# A nanobody against a 2Fe-2S cluster binding protein

The target is a 2Fe-2S iron-sulfur cluster binding domain-containing protein from Alphaproteobacteria.

Target sequence: MRREADMTGTSATFQVTIANRGRTIACAADQTILQAAIAAGIAYPFACATGNCATCISKLDDGTVSLLPRTDAALREAQVRAGLTLTCRAQPRSDVTVTWLARVAD

Starting nanobody, numbered sequentially along the chain: QVQLQESGGGLVQAGGSLRLSCAASGSVTHIDQAGWYRQAPGKQREFVAISDPYETDYAGSVKGRFTISRDNAKNTVYLQMNSLEPEDTAVYYCNVLIELVLYWGQGTQVTVSA

Computed backbone of the complex, before any changes:
Amino acid sequence: MRREADMTGTSATFQVTIANRGRTIACAADQTILQAAIAAGIAYPFACATGNCATCISKLDDGTVSLLPRTDAALREAQVRAGLTLTCRAQPRSDVTVTWLARVAD
Amino acid sequence: QVQLQESGGGLVQAGGSLRLSCAASGSVTHIDQAGWYRQAPGKQREFVAISDPYETDYAGSVKGRFTISRDNAKNTVYLQMNSLEPEDTAVYYCNVLIELVLYWGQGTQVTVSA
Repeated sequence: MRREADMTGTSATFQVTIANRGRTIACAADQTILQAAIAAGIAYPFACATGNCATCISKLDDGTVSLLPRTDAALREAQVRAGLTLTCRAQPRSDVTVTWLARVAD
Repeated sequence: QVQLQESGGGLVQAGGSLRLSCAASGSVTHIDQAGWYRQAPGKQREFVAISDPYETDYAGSVKGRFTISRDNAKNTVYLQMNSLEPEDTAVYYCNVLIELVLYWGQGTQVTVSA
């Protein structure tokens, strides 16, 4: 009998591909894509990491996500419909491919 | 290339006001977003305010006291800080997002004495 995480509601783990780096990483369904990328040592662009700015704005090239709360300044609904996401608020619902759009100036 | 220079910081008594400026120079085309952040000694940098052409937003701790604004003709972003408290003491940084490139300023010190 298994009473561990998979019997107690532990989130599924998905494969997330960061197209900018050709890296595929594991990301739990209750983890944001940005959190997973930083934990894997990927220099993903971000500033606020809390959904207040647009710096982690990315194309959602494939797959589905659920978005945690964010401001309209960070990501508008029209942008979501156009295939954009905000990786500091995006939790995967499938395997996902993202491409970040911004960079941090040197 | 774009350079940002913050100014307007200084020492002020609690209850006072300051206006920070962030002047963008160089190849400034269109500022998509502008933001203010702050870092107190021993703490992580935290979000203060953000603006784009359609709306603004603020950290809860400053809402109602701070106002972000922009003068696009001067490529300058402002932070009006009213009703200052000692807990607002920090180095304040601006950033701007221009054509998907994020630029940071060097910071300006704000010190609020009791």

All structures and binding outcomes here are predictions from a modeled interface, not measurements.

## The CDR1 contact

Q: Binder Q33 rests against target A54 and hydrogen-bonds to the target backbone at A54 and A73. What does Q to E at position 33 do?

A: Computed binding goes down, and the starting design remains the current lead. The variant has no reliable pose. Glutamate probably suffers because it cannot donate hydrogen bonds to backbone carbonyls as glutamine can.

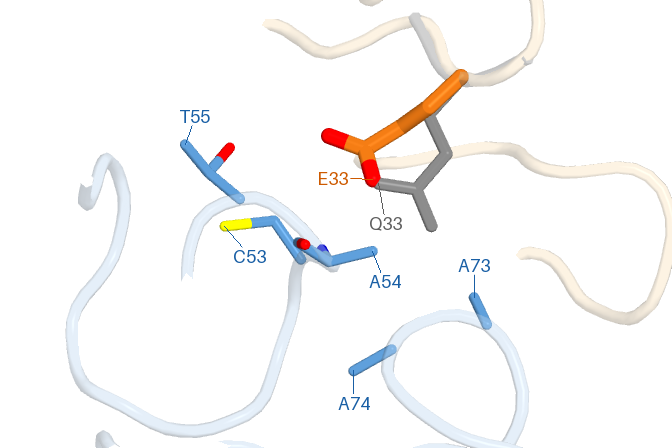
Q to E at position 33, overlaid on the earlier pose near target A54 and A73, with the old side chain gray, the new one orange and target residues blue. These views use one predicted model apiece and draw its polar contacts as dashes; the description keeps to bonds found in a majority of the models.

Q: How does Q to W at position 33 fare against the same backbone?

A: It ranks far lower, again without a dependable pose. The bulky ring likely cannot reproduce glutamine's hydrogen bonds in that space.

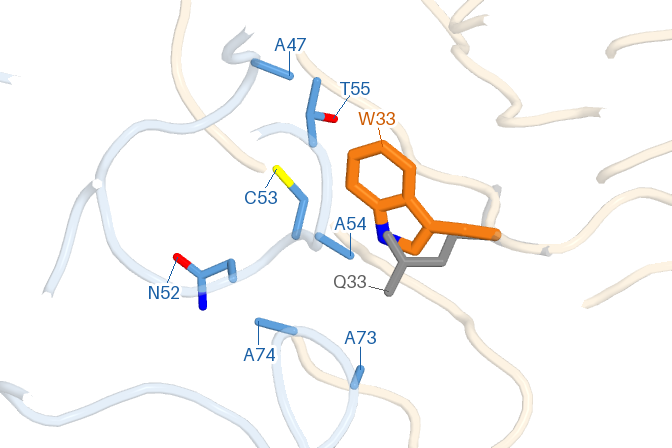
Q to W at position 33, overlaid near target C53, A54 and A73.

## CDR3 and the neighboring CDR2 patch

Q: Binder L97, in CDR3, only grazes target A54 and A102. What follows from L to F at position 97?

A: The variant comes out ahead in the prediction and becomes the current lead. F97 lies against target A54, T55 and A102, apparently filling space that leucine leaves open. Binder E55 loses its packing against target D72, and binder L100 lets go of target A102.

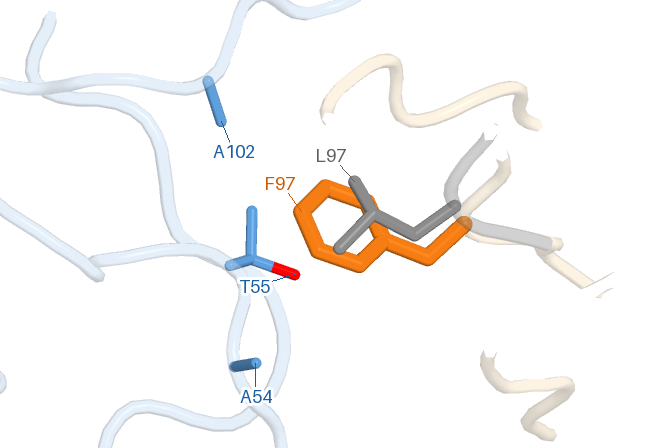
L to F at position 97, with target A54, T55 and A102.

Q: Binder Y54 leans on target R76. Binder L102 touches target T55 and V104 and pairs its backbone with target R103 and A105. What about Y to P at position 54 with L to Q at position 102?

A: The pair is predicted to destabilize the complex greatly, leaving no clear pose. Proline may distort CDR2, or glutamine may be too polar beside target V104.

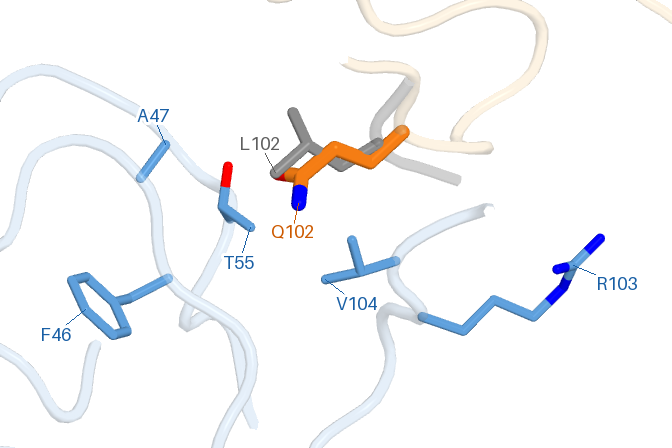
L to Q at position 102, overlaid near target T55 and V104.

Q: Next to binder L102, Y103 contacts target A105. How do L to M at position 102 and Y to L at position 103 compare with the current lead?

A: They fall far behind in the prediction, with no trustworthy pose. Both new residues are hydrophobic, so shape probably matters here, though either could be responsible.

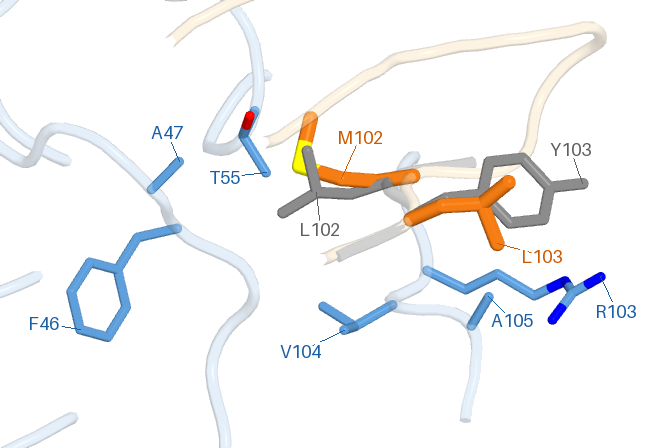
L to M at position 102 and Y to L at position 103, overlaid near target V104 and A105.

Q: Binder F97 and L102 both touch target T55. What happens with F to R at position 97 and L to F at position 102?

A: Computed binding drops sharply, and the pose is uncertain. A charge beside two target alanines and extra bulk at position 102 are both plausible causes.

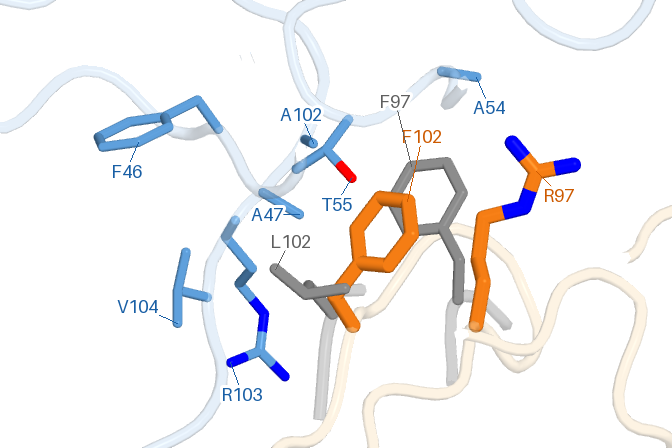
F to R at position 97 and L to F at position 102, overlaid near target T55, A102 and V104.

Q: In the current lead, binder D52 in CDR2 just brushes target A73. What does D to L at position 52 bring?

A: This variant ranks lower. L52 meets target N52 instead and the pose shifts, parting binder Y37 from target C48 and binder F47 from target N52. Those framework losses may outweigh the new contact.

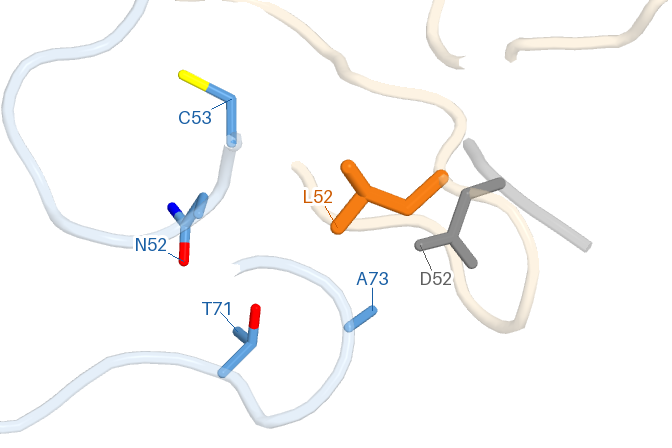
D to L at position 52, with target N52 and A73.

Q: Binder Q33 now touches target C53 and bonds to the target A54 backbone, while L102 sits against target T55 and V104. How does Q to V at position 33 fare with L to Q at position 102?

A: The combination is predicted to be very damaging and yields no firm pose. Valine cannot make the side-chain hydrogen bond and glutamine lacks leucine's nonpolar tip, so both may contribute.

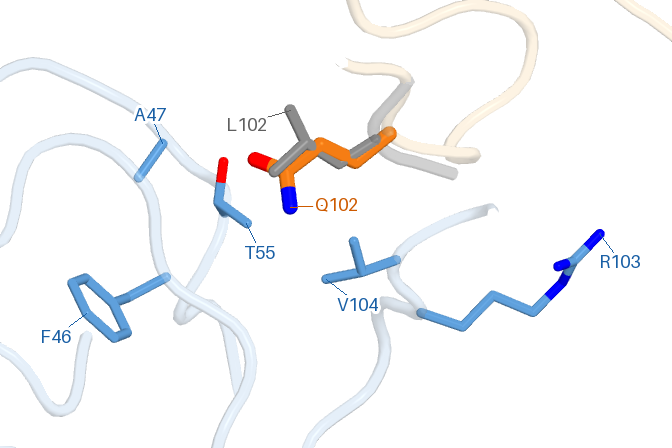
L to Q at position 102, overlaid near target T55, R103 and V104.

Q: Binder F97 covers target A54, T55 and A102. Binder L100 touches target L101 and shares a backbone hydrogen bond with target R103. What about F to L at position 97 with L to P at position 100?

A: The variant ranks much lower, with an unresolved pose. It gives up the favored ring, and proline, which restricts the backbone and lacks an amide hydrogen, may also upset the pairing.

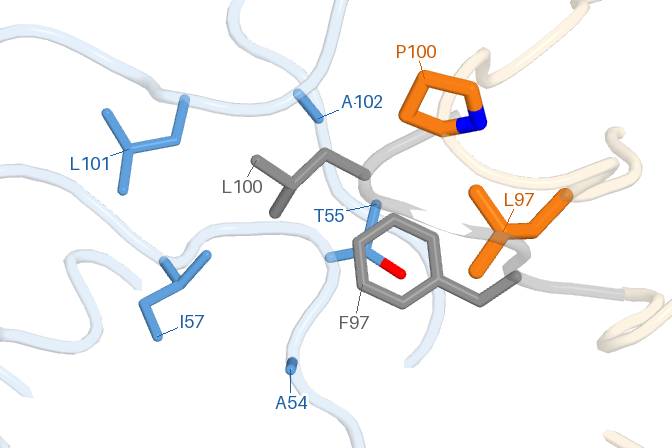
F to L at position 97 and L to P at position 100, with target T55, L101 and A102.

Q: What does L to F at position 102 do alone, where leucine meets target T55 and V104?

A: Computed binding falls steeply, and no convincing pose emerges. This replacement is enough by itself, suggesting that the ring fits poorly where the two backbones run close together.

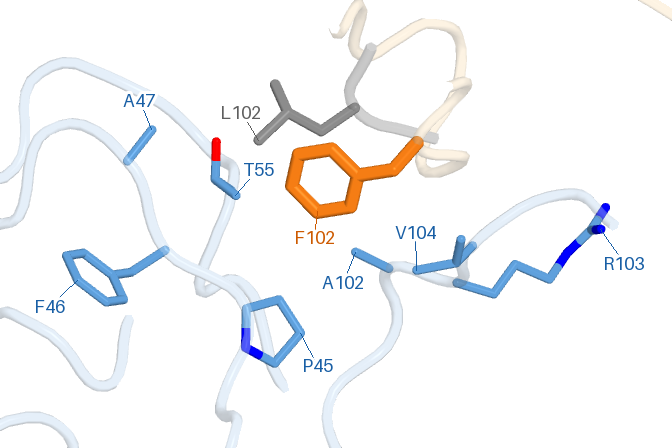
L to F at position 102, with target F46, T55 and V104.

Q: Binder D52 has only a faint contact with target A73, and binder Y54 lies against target R76. How do D to F at position 52 and Y to Q at position 54 perform?

A: The variant comes out far ahead in the prediction and becomes the current lead. F52 covers target A73 and A74, while Q54 makes no consistent contact. Binder Q33 gains a hydrogen bond to target T55, and binder E55 forms a salt bridge with target R76. The ring plausibly suits the two helical alanines, and losing tyrosine may free the arginine, but neither replacement can take sole credit.

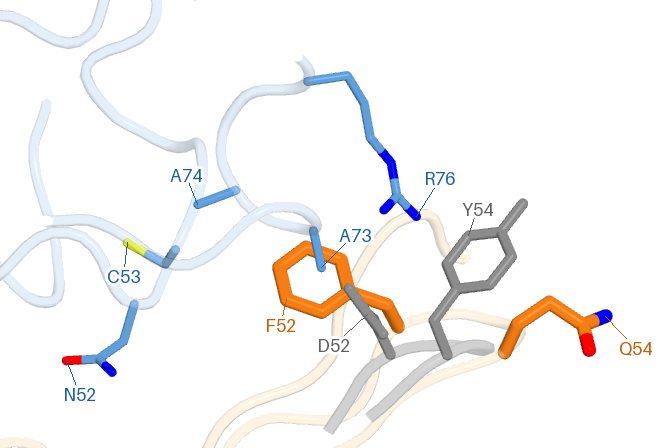
D to F at position 52 and Y to Q at position 54, with target A73, A74 and R76.

## CDR3 and the target's tail

Q: Binder L102 still nestles against target T55 and V104. What is the effect of L to R at position 102?

A: It is predicted to destabilize the complex severely, with no settled pose. A long, charged side chain probably suits this snug site poorly.

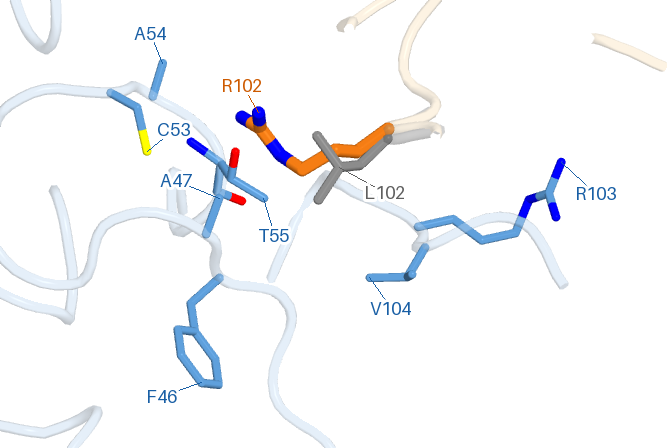
L to R at position 102, overlaid near target T55, R103 and V104.

Q: Binder L100 contacts target L101, binder L102 contacts target V104, and both pair with the target backbone. What about L to I at position 100 with L to A at position 102?

A: The variant ranks far lower and lacks a reliable pose. Alanine may leave a gap, or isoleucine's branching may fit badly.

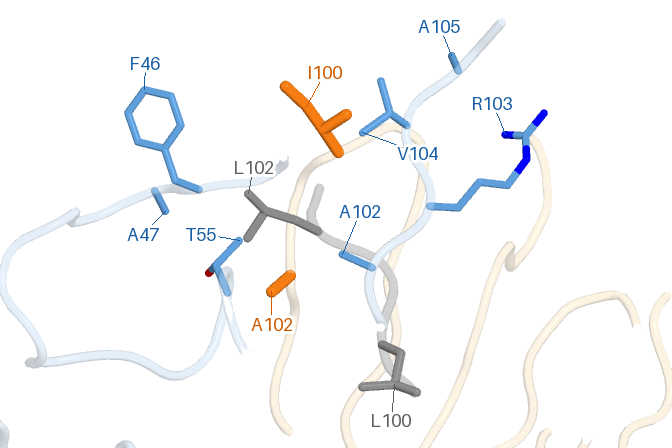
L to I at position 100 and L to A at position 102, with target T55, R103 and V104.

Q: Binder N95, at the base of CDR3, hardly reaches target A47. What does N to F at position 95 do?

A: Computed binding goes down substantially. F95 does press against target A47, and binder Y37 gains a hydrogen bond to the target C48 backbone. However, binder Q33 trades its target C53 contact and T55 hydrogen bond for contact with A54. The ring may be unsettling that polar anchor.

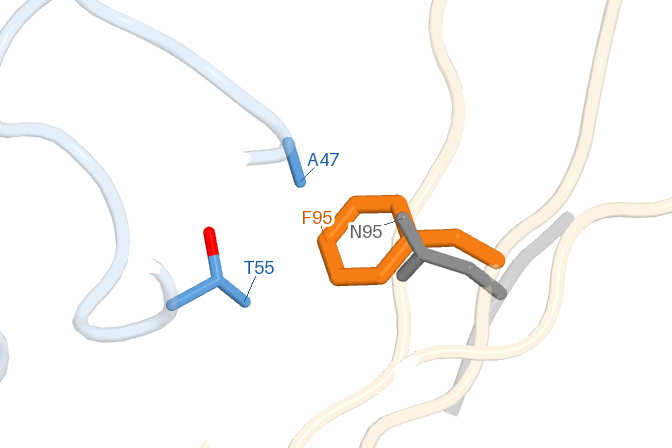
N to F at position 95, with target A47 and T55.

Q: Binder F97 and L100 lie against target A102 and L101, respectively. How do F to P at position 97 and L to G at position 100 fare?

A: They are predicted to be highly damaging, and the pose is undetermined. Together they remove much hydrophobic surface and probably reshape the loop.

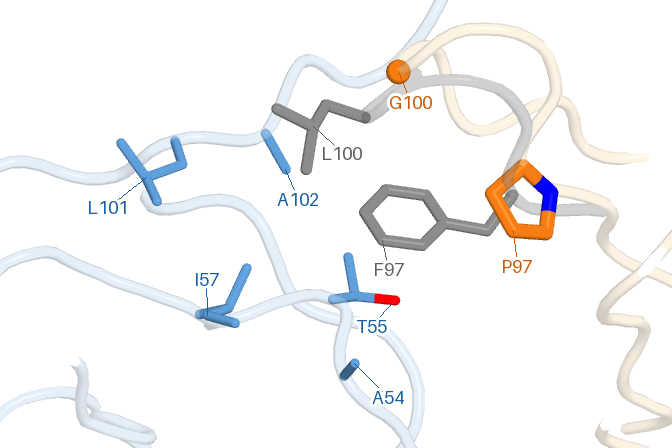
F to P at position 97 and L to G at position 100, overlaid near target T55, L101 and A102.

## CDR2 and the target helix

Q: Binder F52 covers target A73 and A74, and binder D57 hydrogen-bonds to target N52. What follows from F to L at position 52 with D to T at position 57?

A: The pair is predicted to be tolerated, ranking about level, and the current lead stays. L52 keeps both alanine contacts, while T57 only skims target N52 and T71. Binder I50 gains contact with target N52, but binder F47 leaves target C48 and the salt bridge to target R76 disappears.

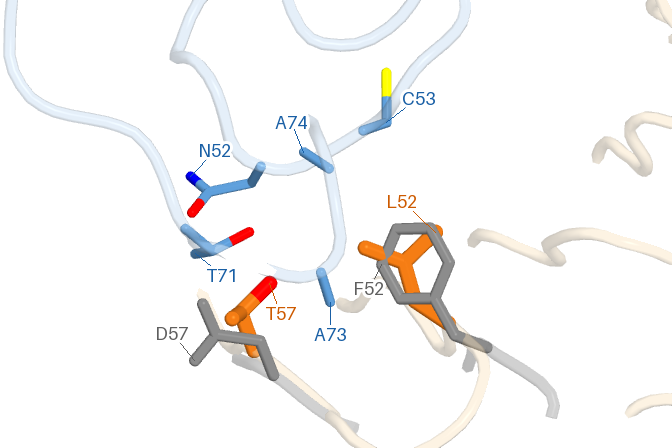
F to L at position 52 and D to T at position 57, with target N52, A73 and A74.

Q: What does F to L at position 52 do alone at target A73 and A74?

A: It comes out far behind in the prediction, without a credible pose. Leucine's fit seems to depend on threonine at binder position 57, though the contacts do not explain why.

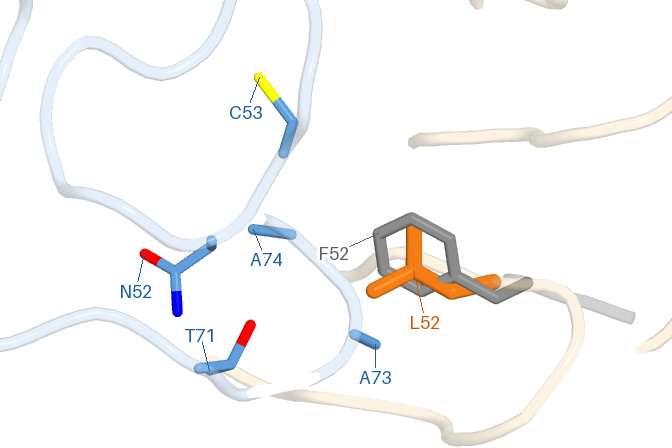
F to L at position 52, overlaid near target A73 and A74.

## What this target wants

The best design carries L to F at position 97, D to F at position 52 and Y to Q at position 54. It ranks far above the start, with a moderately confident predicted interface.

Final sequence: QVQLQESGGGLVQAGGSLRLSCAASGSVTHIDQAGWYRQAPGKQREFVAISFPQETDYAGSVKGRFTISRDNAKNTVYLQMNSLEPEDTAVYYCNVFIELVLYWGQGTQVTVSA

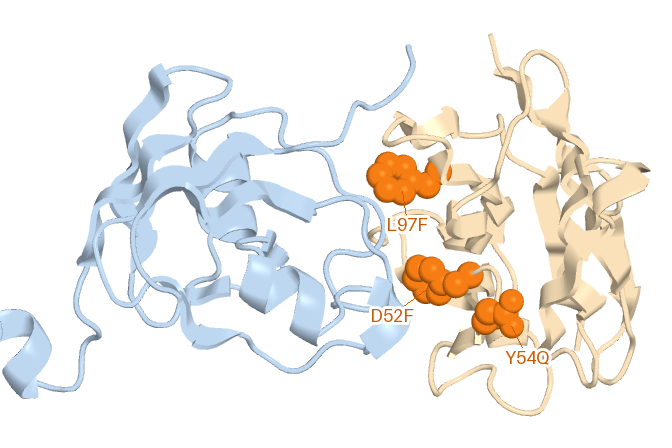
The final complex, with the target pale blue, the binder pale orange and the changed side chains as orange spheres.

The predictions favor phenylalanine at two binder positions: 97, over target A54, T55 and A102, and 52, over target A73 and A74, alongside Q54. They favor glutamine at position 33 for hydrogen bonds to target A54 and T55. Binder L100 and L102 pair their backbones with the target's tail, and every variant that replaces either ranks far lower.

In the model, binder E55 pairs with target R76 and binder D57 with target N52, while framework Y37, F47 and W104 cover the target loop around A47 and C48.

The predictions argue against glutamate or tryptophan at position 33, phenylalanine at 95, phenylalanine or arginine at 102, and leucine at 52 while D57 remains. Added bulk appears to help only where it fills space without disturbing the neighboring anchors.